Redesigning a nanobody against SdhE

The target is the FAD assembly factor SdhE from Alphaproteobacteria: MIADRCYPTFYKMISIILHLNEFIMEEYRKRLLYKANYRGTKEADILFGGFAREYLHTLSKKELNSFEKILDESDDLLLKLILSGDTIPYHLDRQFLKKIIDFANGQ

The starting nanobody, numbered sequentially along the chain like the target: QVQLVESGGGLVQAGGSLRLSCAASGFTGEILMMHWYRQAPGKEREWVAAISVSSGRTHYADSVKGRFTISRDNAKNTVYLQMNSLKPEDTAVYYCNVFIQYSRNRGGFYWGQGTQVTVSS

In silico complex, binder last:
């Protein structure tokens, strides 16, 4: 059956789209790594930078978005949430923030 | 296992002074930051003061500026809180907290058990 053959141009276009998507995601990861590494406190640099250096490449797109929302918050708020266990704001992913806290505690 | 031992709490009259100590032991790695927190009955735990080990830079909550002084003994892994001009509002359990870096990517916070400070009017 001839239907198993595709134009080389079609396979090239699919390949280009897949590589472009990989490039876009890799640039997004680089940007988040930068935001995680350049905080205002030494604790935040190690906690968020360390988490990013170890796990960022394994995060799904949804998890990257959750991480970005956390990184947009001030170090003061984030450290208060980690240290005191205050109510987590609704716009932050509670389960993902717990992953970062568990990493910070050596888990 | 990391151990933090607070001491120096007690009962003091308003206007008086106390010096708190917290000694850290049982860890590998480097202490980077040392903090004092306090918790009054029925209230949330609040930050009081911090010292950066590497720079020696200090930071204070507005409620204690000019009255409290945080300091550290580099050789003993010990942080101090000199509390002067004490007020009844300073009555709380005072907690030591340290941030320890284990590696470039890993660190964690550790708490002491607390020491009671009671300021009578």
């Amino acid at each position: 059956m001839i239907a198993d053959r595709c134009y080389p141009t079609f396979y090239k276009m699919i390949s280009i789209i897949l590589h472009l998507n990989e490039f876009i995601m890799e640039e997004y990861r680089k940007r988040l790594l930068y935001k995680a590494n350049y905080r205002g406190t030494k604790e935040a640099d190690i906690l968020f930078g360390g988490f990013a250096r170890e796990y960022l490449h394994t995060l799904s797109k949804k998890e990257l978005n959750s991480f970005e929302k956390i990184l947009d918050e001030s170090d003061d708020l984030l450290l208060k949430l980690i240290l005191s266990g205050d109510t987590i704001p609704y716009h932050l992913d509670r389960q993902f923030l717990k992953k970062i806290i568990d990493f910070a505690n050596g888990q | 296992q990391v151990q933090l031992v607070e001491s120096g709490g007690g009962l003091v009259q308003a206007g008086g002074s106390l010096r708190l100590s917290c000694a850290a032991s049982g860890f590998t790695g480097e202490i980077l930051m040392m903090h004092w927190y306090r918790q009054a009955p029925g209230k949330e735990r609040e930050w009081v003061a911090a010292i950066s080990v590497s720079s020696g830079r200090t930071h204070y909550a507005d409620s204690v500026k000019g009255r409290f002084t945080i300091s550290r003994d580099n050789a003993k892994n010990t942080v101090y809180l000199q509390m002067n001009s004490l007020k009844p509002e300073d009555t709380a359990v005072y907690y030591c907290n340290v941030f320890i870096q284990y590696s470039r990517n890993r660190g964690g916070f550790y708490w002491g058990q607390g020491t009671q400070v009671t300021v009578s009017s």

Every structure and every effect on binding described here comes from calculation, not from experiment.

1. Phe109Arg is predicted to impair binding. In the starting design, Phe109 in the nanobody's CDR3 loop rests against the target's Glu43, Leu79, Ile82 and Leu83. The variant has no reliable modelled pose, but taking an aromatic ring off this largely hydrophobic patch plausibly carries a cost. The starting design is the current lead.

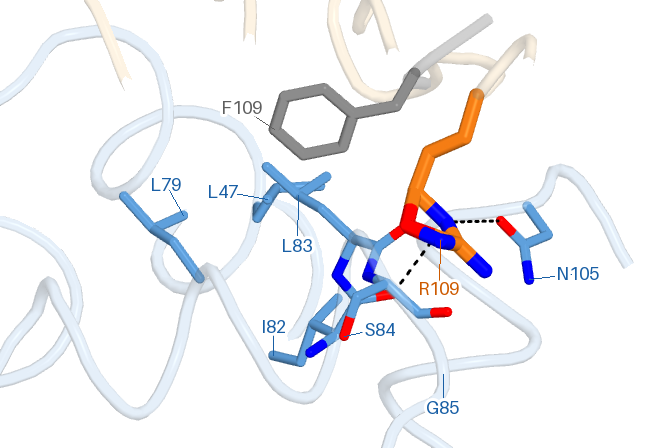
Phe109Arg near the target's Leu79, Ile82 and Leu83, with the old side chain in gray, the new one in orange and target residues in blue. In every panel, a dashed line is a polar contact in that particular model; the discussion ignores those that don't recur across predictions.

2. With Arg104Trp + Phe109Arg, computed binding goes down sharply. Arg104, also in CDR3, forms a backbone hydrogen bond with the target's Arg53, although their positive charges sit close together. The variant cannot be placed with confidence. It fares worse than Phe109Arg alone, suggesting that tryptophan adds a problem of its own.

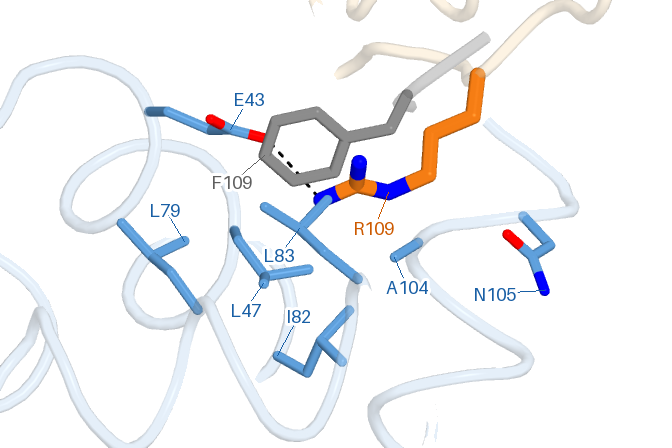
Phe109Arg with the target's Glu43, Leu79, Ile82 and Leu83.

3. Ser55Asp + Gly107Val is disfavored by the calculation. Ser55 in CDR2 has no consistent contact with SdhE, while Gly107 in CDR3 only grazes the target's Ile46, Leu47, Ala104 and Asn105. No dependable pose emerges, and the effects of the added charge and the added bulk cannot be separated.

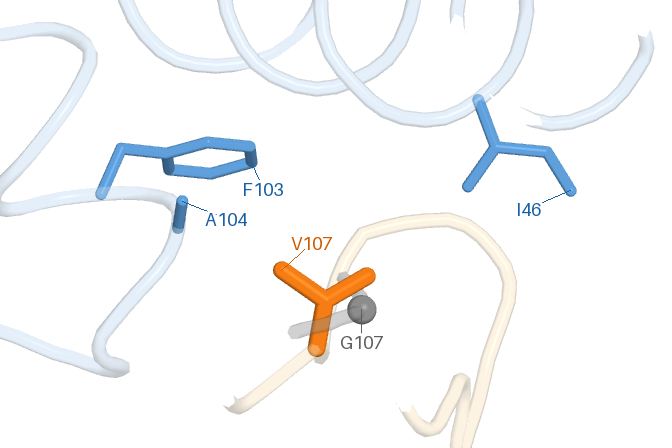
Gly107Val beside the target's Ile46, Phe103 and Ala104.

4. Ser54Val leaves predicted affinity essentially unchanged. Neither serine nor valine keeps a lasting contact with the target from this CDR2 position, which probably explains the indifference. The substitution is not kept.

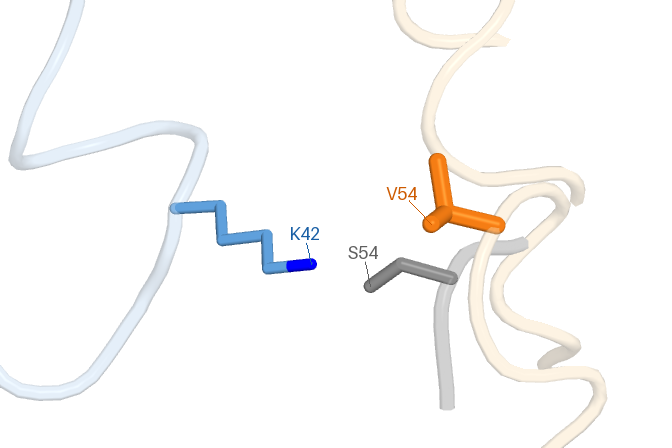
Ser54Val and the target's Lys42.

5. Predicted affinity is much lower for Ser54Tyr + Gly107Leu. Both substitutions enlarge small residues that had little or no contact with SdhE, and the resulting pose is uncertain. Crowding is a possibility, though either position could be responsible.

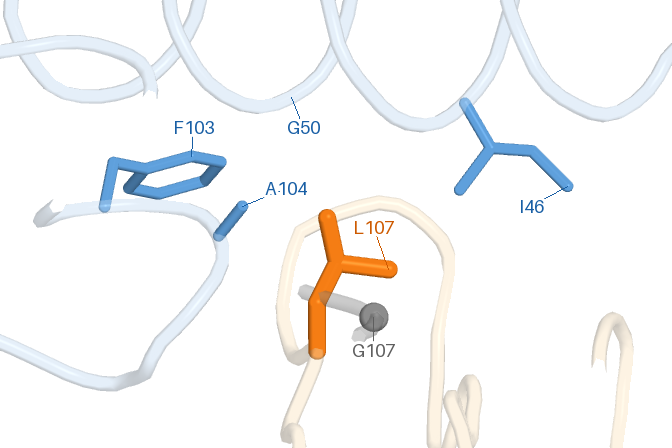
Gly107Leu among the target's Ile46, Gly50, Phe103 and Ala104.

6. Met33His + Asn105Thr is strongly disfavored by the calculation. Met33 in CDR1 lies against the target's Glu43, and the nanobody's Asn105 in CDR3 sits on the target's Gly50 and hydrogen-bonds to Arg53. The variant has no convincing pose. Histidine is less pliable than methionine and threonine is shorter than asparagine, so either contact could suffer.

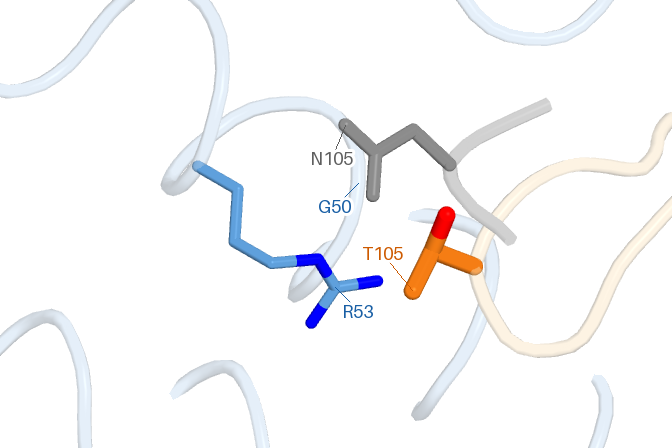
Asn105Thr next to the target's Gly50 and Arg53.

7. Computed binding also falls steeply with Leu32Ile + Asn105Gln. Leu32 in CDR1 just brushes the target's Ile46. Glutamine keeps asparagine's amide but holds it farther out, which might spoil the hydrogen bond to the target's Arg53. Both variants at position 105 point toward keeping asparagine, but neither isolates it or yields a trustworthy pose.

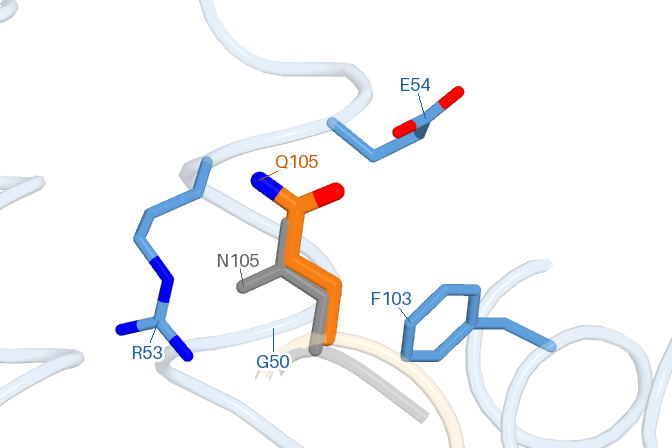
Asn105Gln with the target's Gly50, Arg53, Glu54 and Phe103.

8. Arg106Trp is predicted to impair binding severely. In the current lead, this CDR3 arginine forms a salt bridge with the target's Glu54 and leans on Phe103. Tryptophan cannot supply the charge, and the variant finds no secure pose. In this arrangement of the loop, the salt bridge appears to matter.

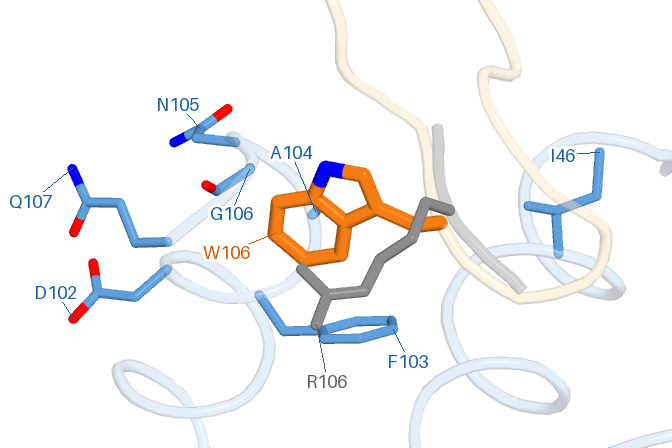
Arg106Trp laid onto the earlier design's pose, near the target's Phe103, Ala104 and Gln107.

9. For Arg104Tyr + Gly107Tyr, predicted affinity is far lower. One ring replaces the arginine beside the target's Arg53, and the other replaces a glycine lying close to the target's Ile46, Leu47 and Ala104. The loop may be unable to accommodate them, but with no reliable pose that remains a guess.

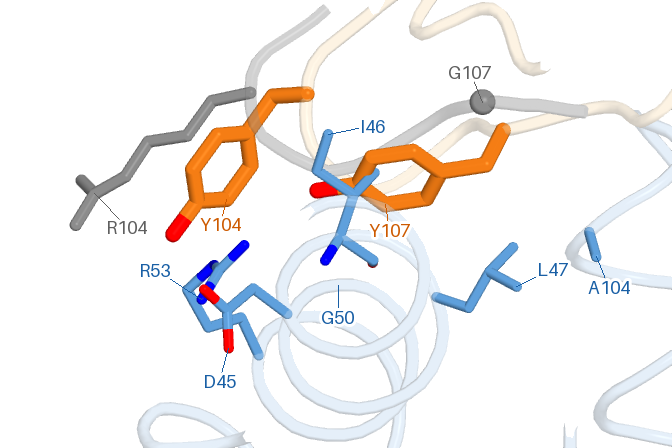
Arg104Tyr + Gly107Tyr laid onto the earlier design's pose, with the target's Ile46, Leu47, Arg53 and Ala104.

10. Gly107Val + Phe109Asn makes little difference to computed binding. Val107 now packs against the target's Phe103 and Ala104 and forms a backbone hydrogen bond with the target's Gly106. Asn109 gives up the phenylalanine's hydrophobic patch and instead hydrogen-bonds to the target's Ala104 backbone and Asn105.

Elsewhere, the nanobody's Glu30 gains a salt bridge to Lys42 and its Leu32 settles against Glu43 and Ile46, while its Phe99 leaves those same residues. Gains and losses seem to cancel, and the current lead stays.

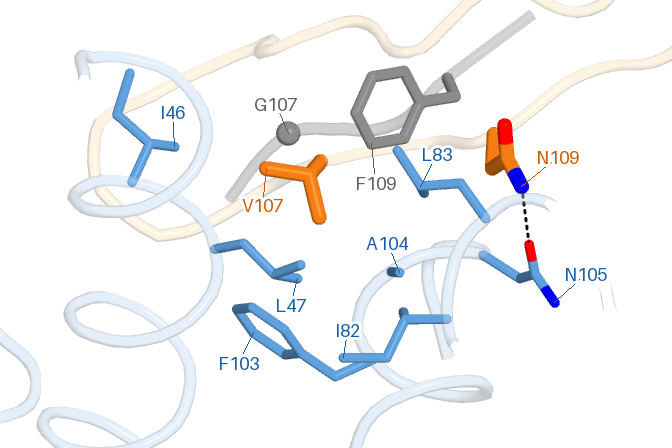
Gly107Val + Phe109Asn with the target's Leu83, Phe103, Ala104 and Asn105.

11. Computed binding goes down with Arg104Glu. On paper, glutamate turns a repulsion with the target's Arg53 into an attraction, but the variant has no well-defined pose. The contacts do not explain this result, a reminder that nearby like charges are not always worth reversing.

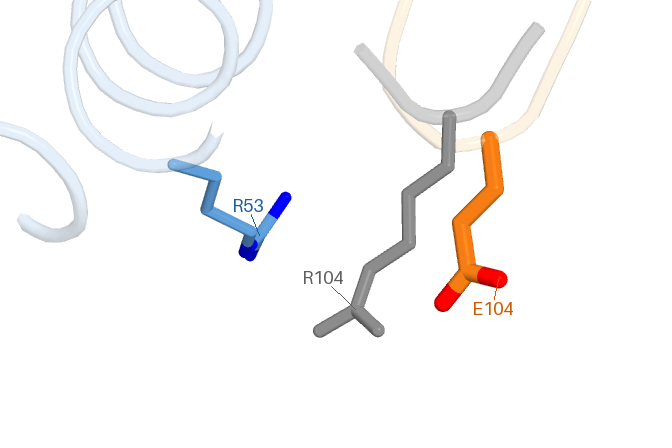
Arg104Glu beside the target's Arg53.

12. Phe109Tyr is disfavored by the calculation. The ring survives, but it brings a hydroxyl to a site bordered by the target's Leu79, Ile82 and Leu83. That polar group may fit poorly in the starting arrangement, although the variant's pose is too uncertain to tell.

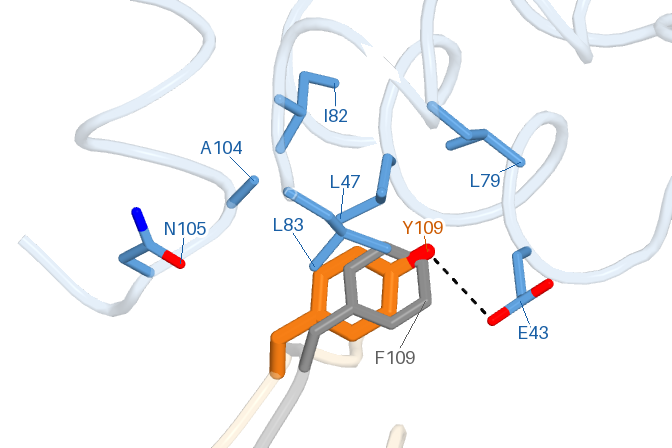
Phe109Tyr near the target's Glu43, Leu79, Ile82 and Leu83.

13. Arg106Gly + Phe109Asn lowers predicted affinity greatly, and no credible pose is found. The nanobody loses both the side chain that pairs with the target's Glu54 and the ring that covers Leu79, Ile82 and Leu83. Unlike variant 10, it has no valine at 107 that might compensate.

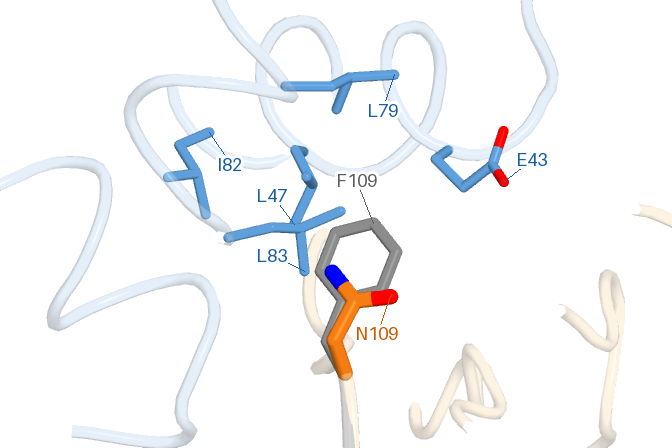
Phe109Asn laid onto the earlier design's pose, with the target's Leu79, Ile82 and Leu83.

14. His35Arg is predicted to weaken binding. His35 in CDR1 hydrogen-bonds to the target's Glu43. Arginine could in principle pair with that acid, but the variant cannot be positioned reliably, perhaps because the longer side chain lacks room.

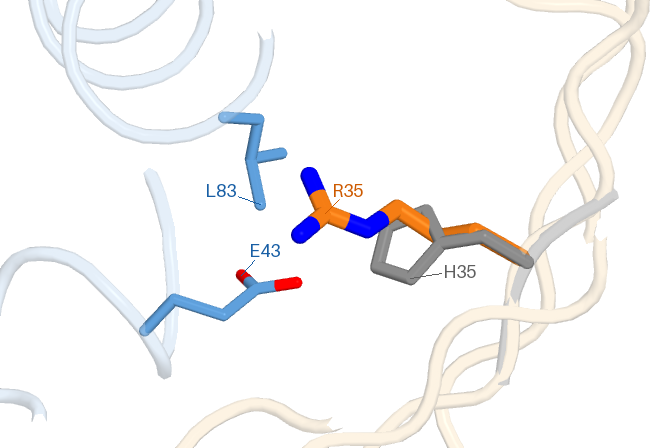
His35Arg laid onto the earlier design's pose, near the target's Glu43 and Leu83.

15. Gly107Val + Phe109Arg is favored by the calculation and becomes the current lead. The nanobody shifts on the target. Val107 packs against the target's Phe103 and Ala104, while Arg109 lies along the target's Leu83, Ala104 and Asn105 and hydrogen-bonds to the Leu83 backbone.

The nanobody's framework residue Tyr37 also bonds to that backbone, its Glu30 pairs with Lys42, and its Leu32 packs on Ile46. Its Phe99 leaves Glu43 and Ile46, and its Glu44 no longer sits near the like-charged Asp86. Since Phe109Arg alone was disfavored, the valine seems to support a pose in which arginine is useful.

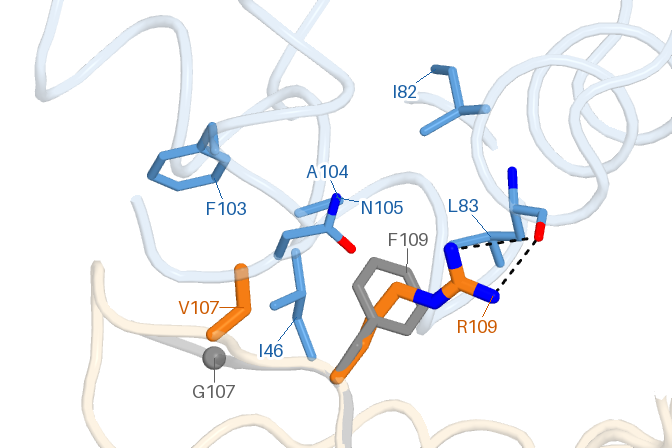
Gly107Val + Phe109Arg with the old binder laid onto the new pose, beside the target's Leu83, Phe103, Ala104 and Asn105.

16. Predicted affinity is higher with Tyr102Arg, which is carried forward. Neither residue at this CDR3 position makes a persistent contact with SdhE, so the contacts offer no explanation. An indirect effect on loop shape or overall charge is possible.

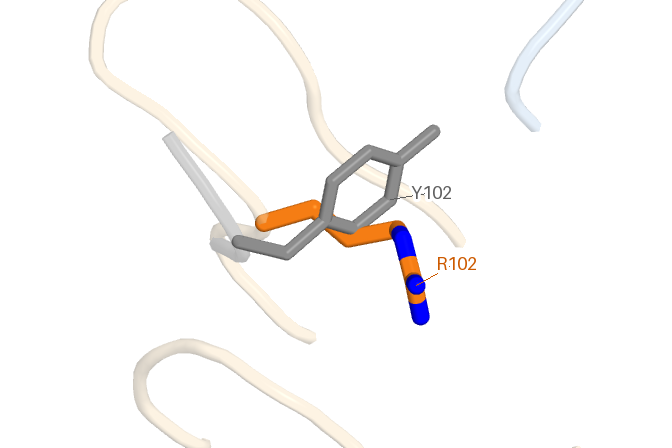
Tyr102Arg, with no target residue close enough to be drawn.

17. With Ile100Tyr + Arg106Trp, computed binding goes up, and both substitutions are kept. Position 100 in CDR3 has no stable target contact before or after. Arg106 has none in the current lead either, whereas Trp106 hydrogen-bonds to the target's Glu54 and packs against Glu54, Tyr55 and Phe103. The nanobody's Asn105 gains packing on Arg53 and Glu54 and a hydrogen bond to Glu54, while Arg109 loses a backbone hydrogen bond with the target's Ala104.

Arg106Trp was strongly disfavored in variant 8, but here there is no salt bridge left to sacrifice, which may explain the reversal. A contribution from Tyr100 cannot be excluded.

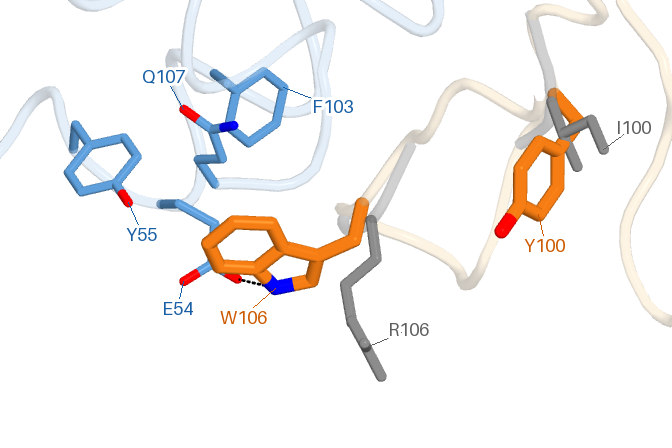
Ile100Tyr + Arg106Trp with the target's Glu54, Tyr55 and Phe103.

The best design overall carries Ile100Tyr + Tyr102Arg + Arg106Trp + Gly107Val + Phe109Arg. Its interface is modelled with confidence, and it is predicted to bind far better than the starting nanobody: QVQLVESGGGLVQAGGSLRLSCAASGFTGEILMMHWYRQAPGKEREWVAAISVSSGRTHYADSVKGRFTISRDNAKNTVYLQMNSLKPEDTAVYYCNVFYQRSRNWVGRYWGQGTQVTVSS

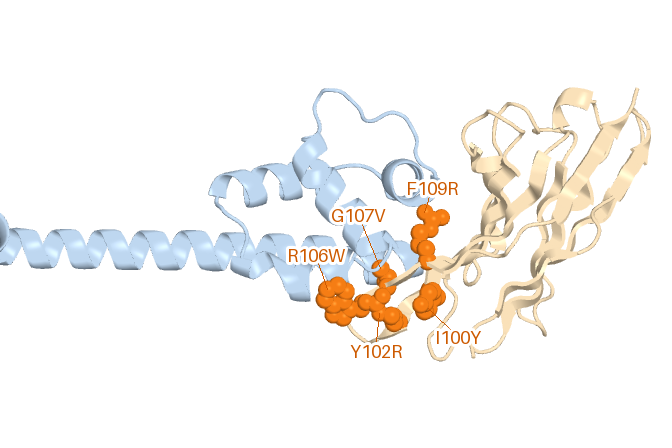
The whole final complex, with the target in pale blue, the nanobody in pale orange and the side chains that differ from the start as orange spheres.

On this largely helical face of SdhE, the predictions favor a CDR3 that combines hydrophobic packing with well-placed hydrogen bonds. That means a compact valine at 107 against the target's Phe103 and Ala104, paired with an arginine at 109 that reaches the target's Leu83 backbone. In that pose, tryptophan suits 106, offering a broad ring to the target's Tyr55 and Phe103 and a hydrogen bond to Glu54. The nanobody's Asn105 supplies an amide for Arg53 and Glu54, and its Phe99 covers the target's Leu47, Leu83 and Ala104. Arginine is also favored at 102, for reasons unknown.

Outside CDR3, the final model pairs the nanobody's Glu30 with Lys42 and its Arg57 with Asp76. Its Leu32 and Met33 pack on Glu43 and its Ser52 hydrogen-bonds there, while its His35 and Tyr37 meet Leu83 and its Trp47 rests on Lys80 and Ser84.

The calculations argue against replacing the nanobody's Arg104 or putting arginine at 35. Less certainly, since these came only in pairs, they discourage replacing its Asn105 or using leucine or tyrosine at 107. They also caution against changing 106 or 109 alone in the starting design, because what suits those positions appears to depend on the rest of the loop.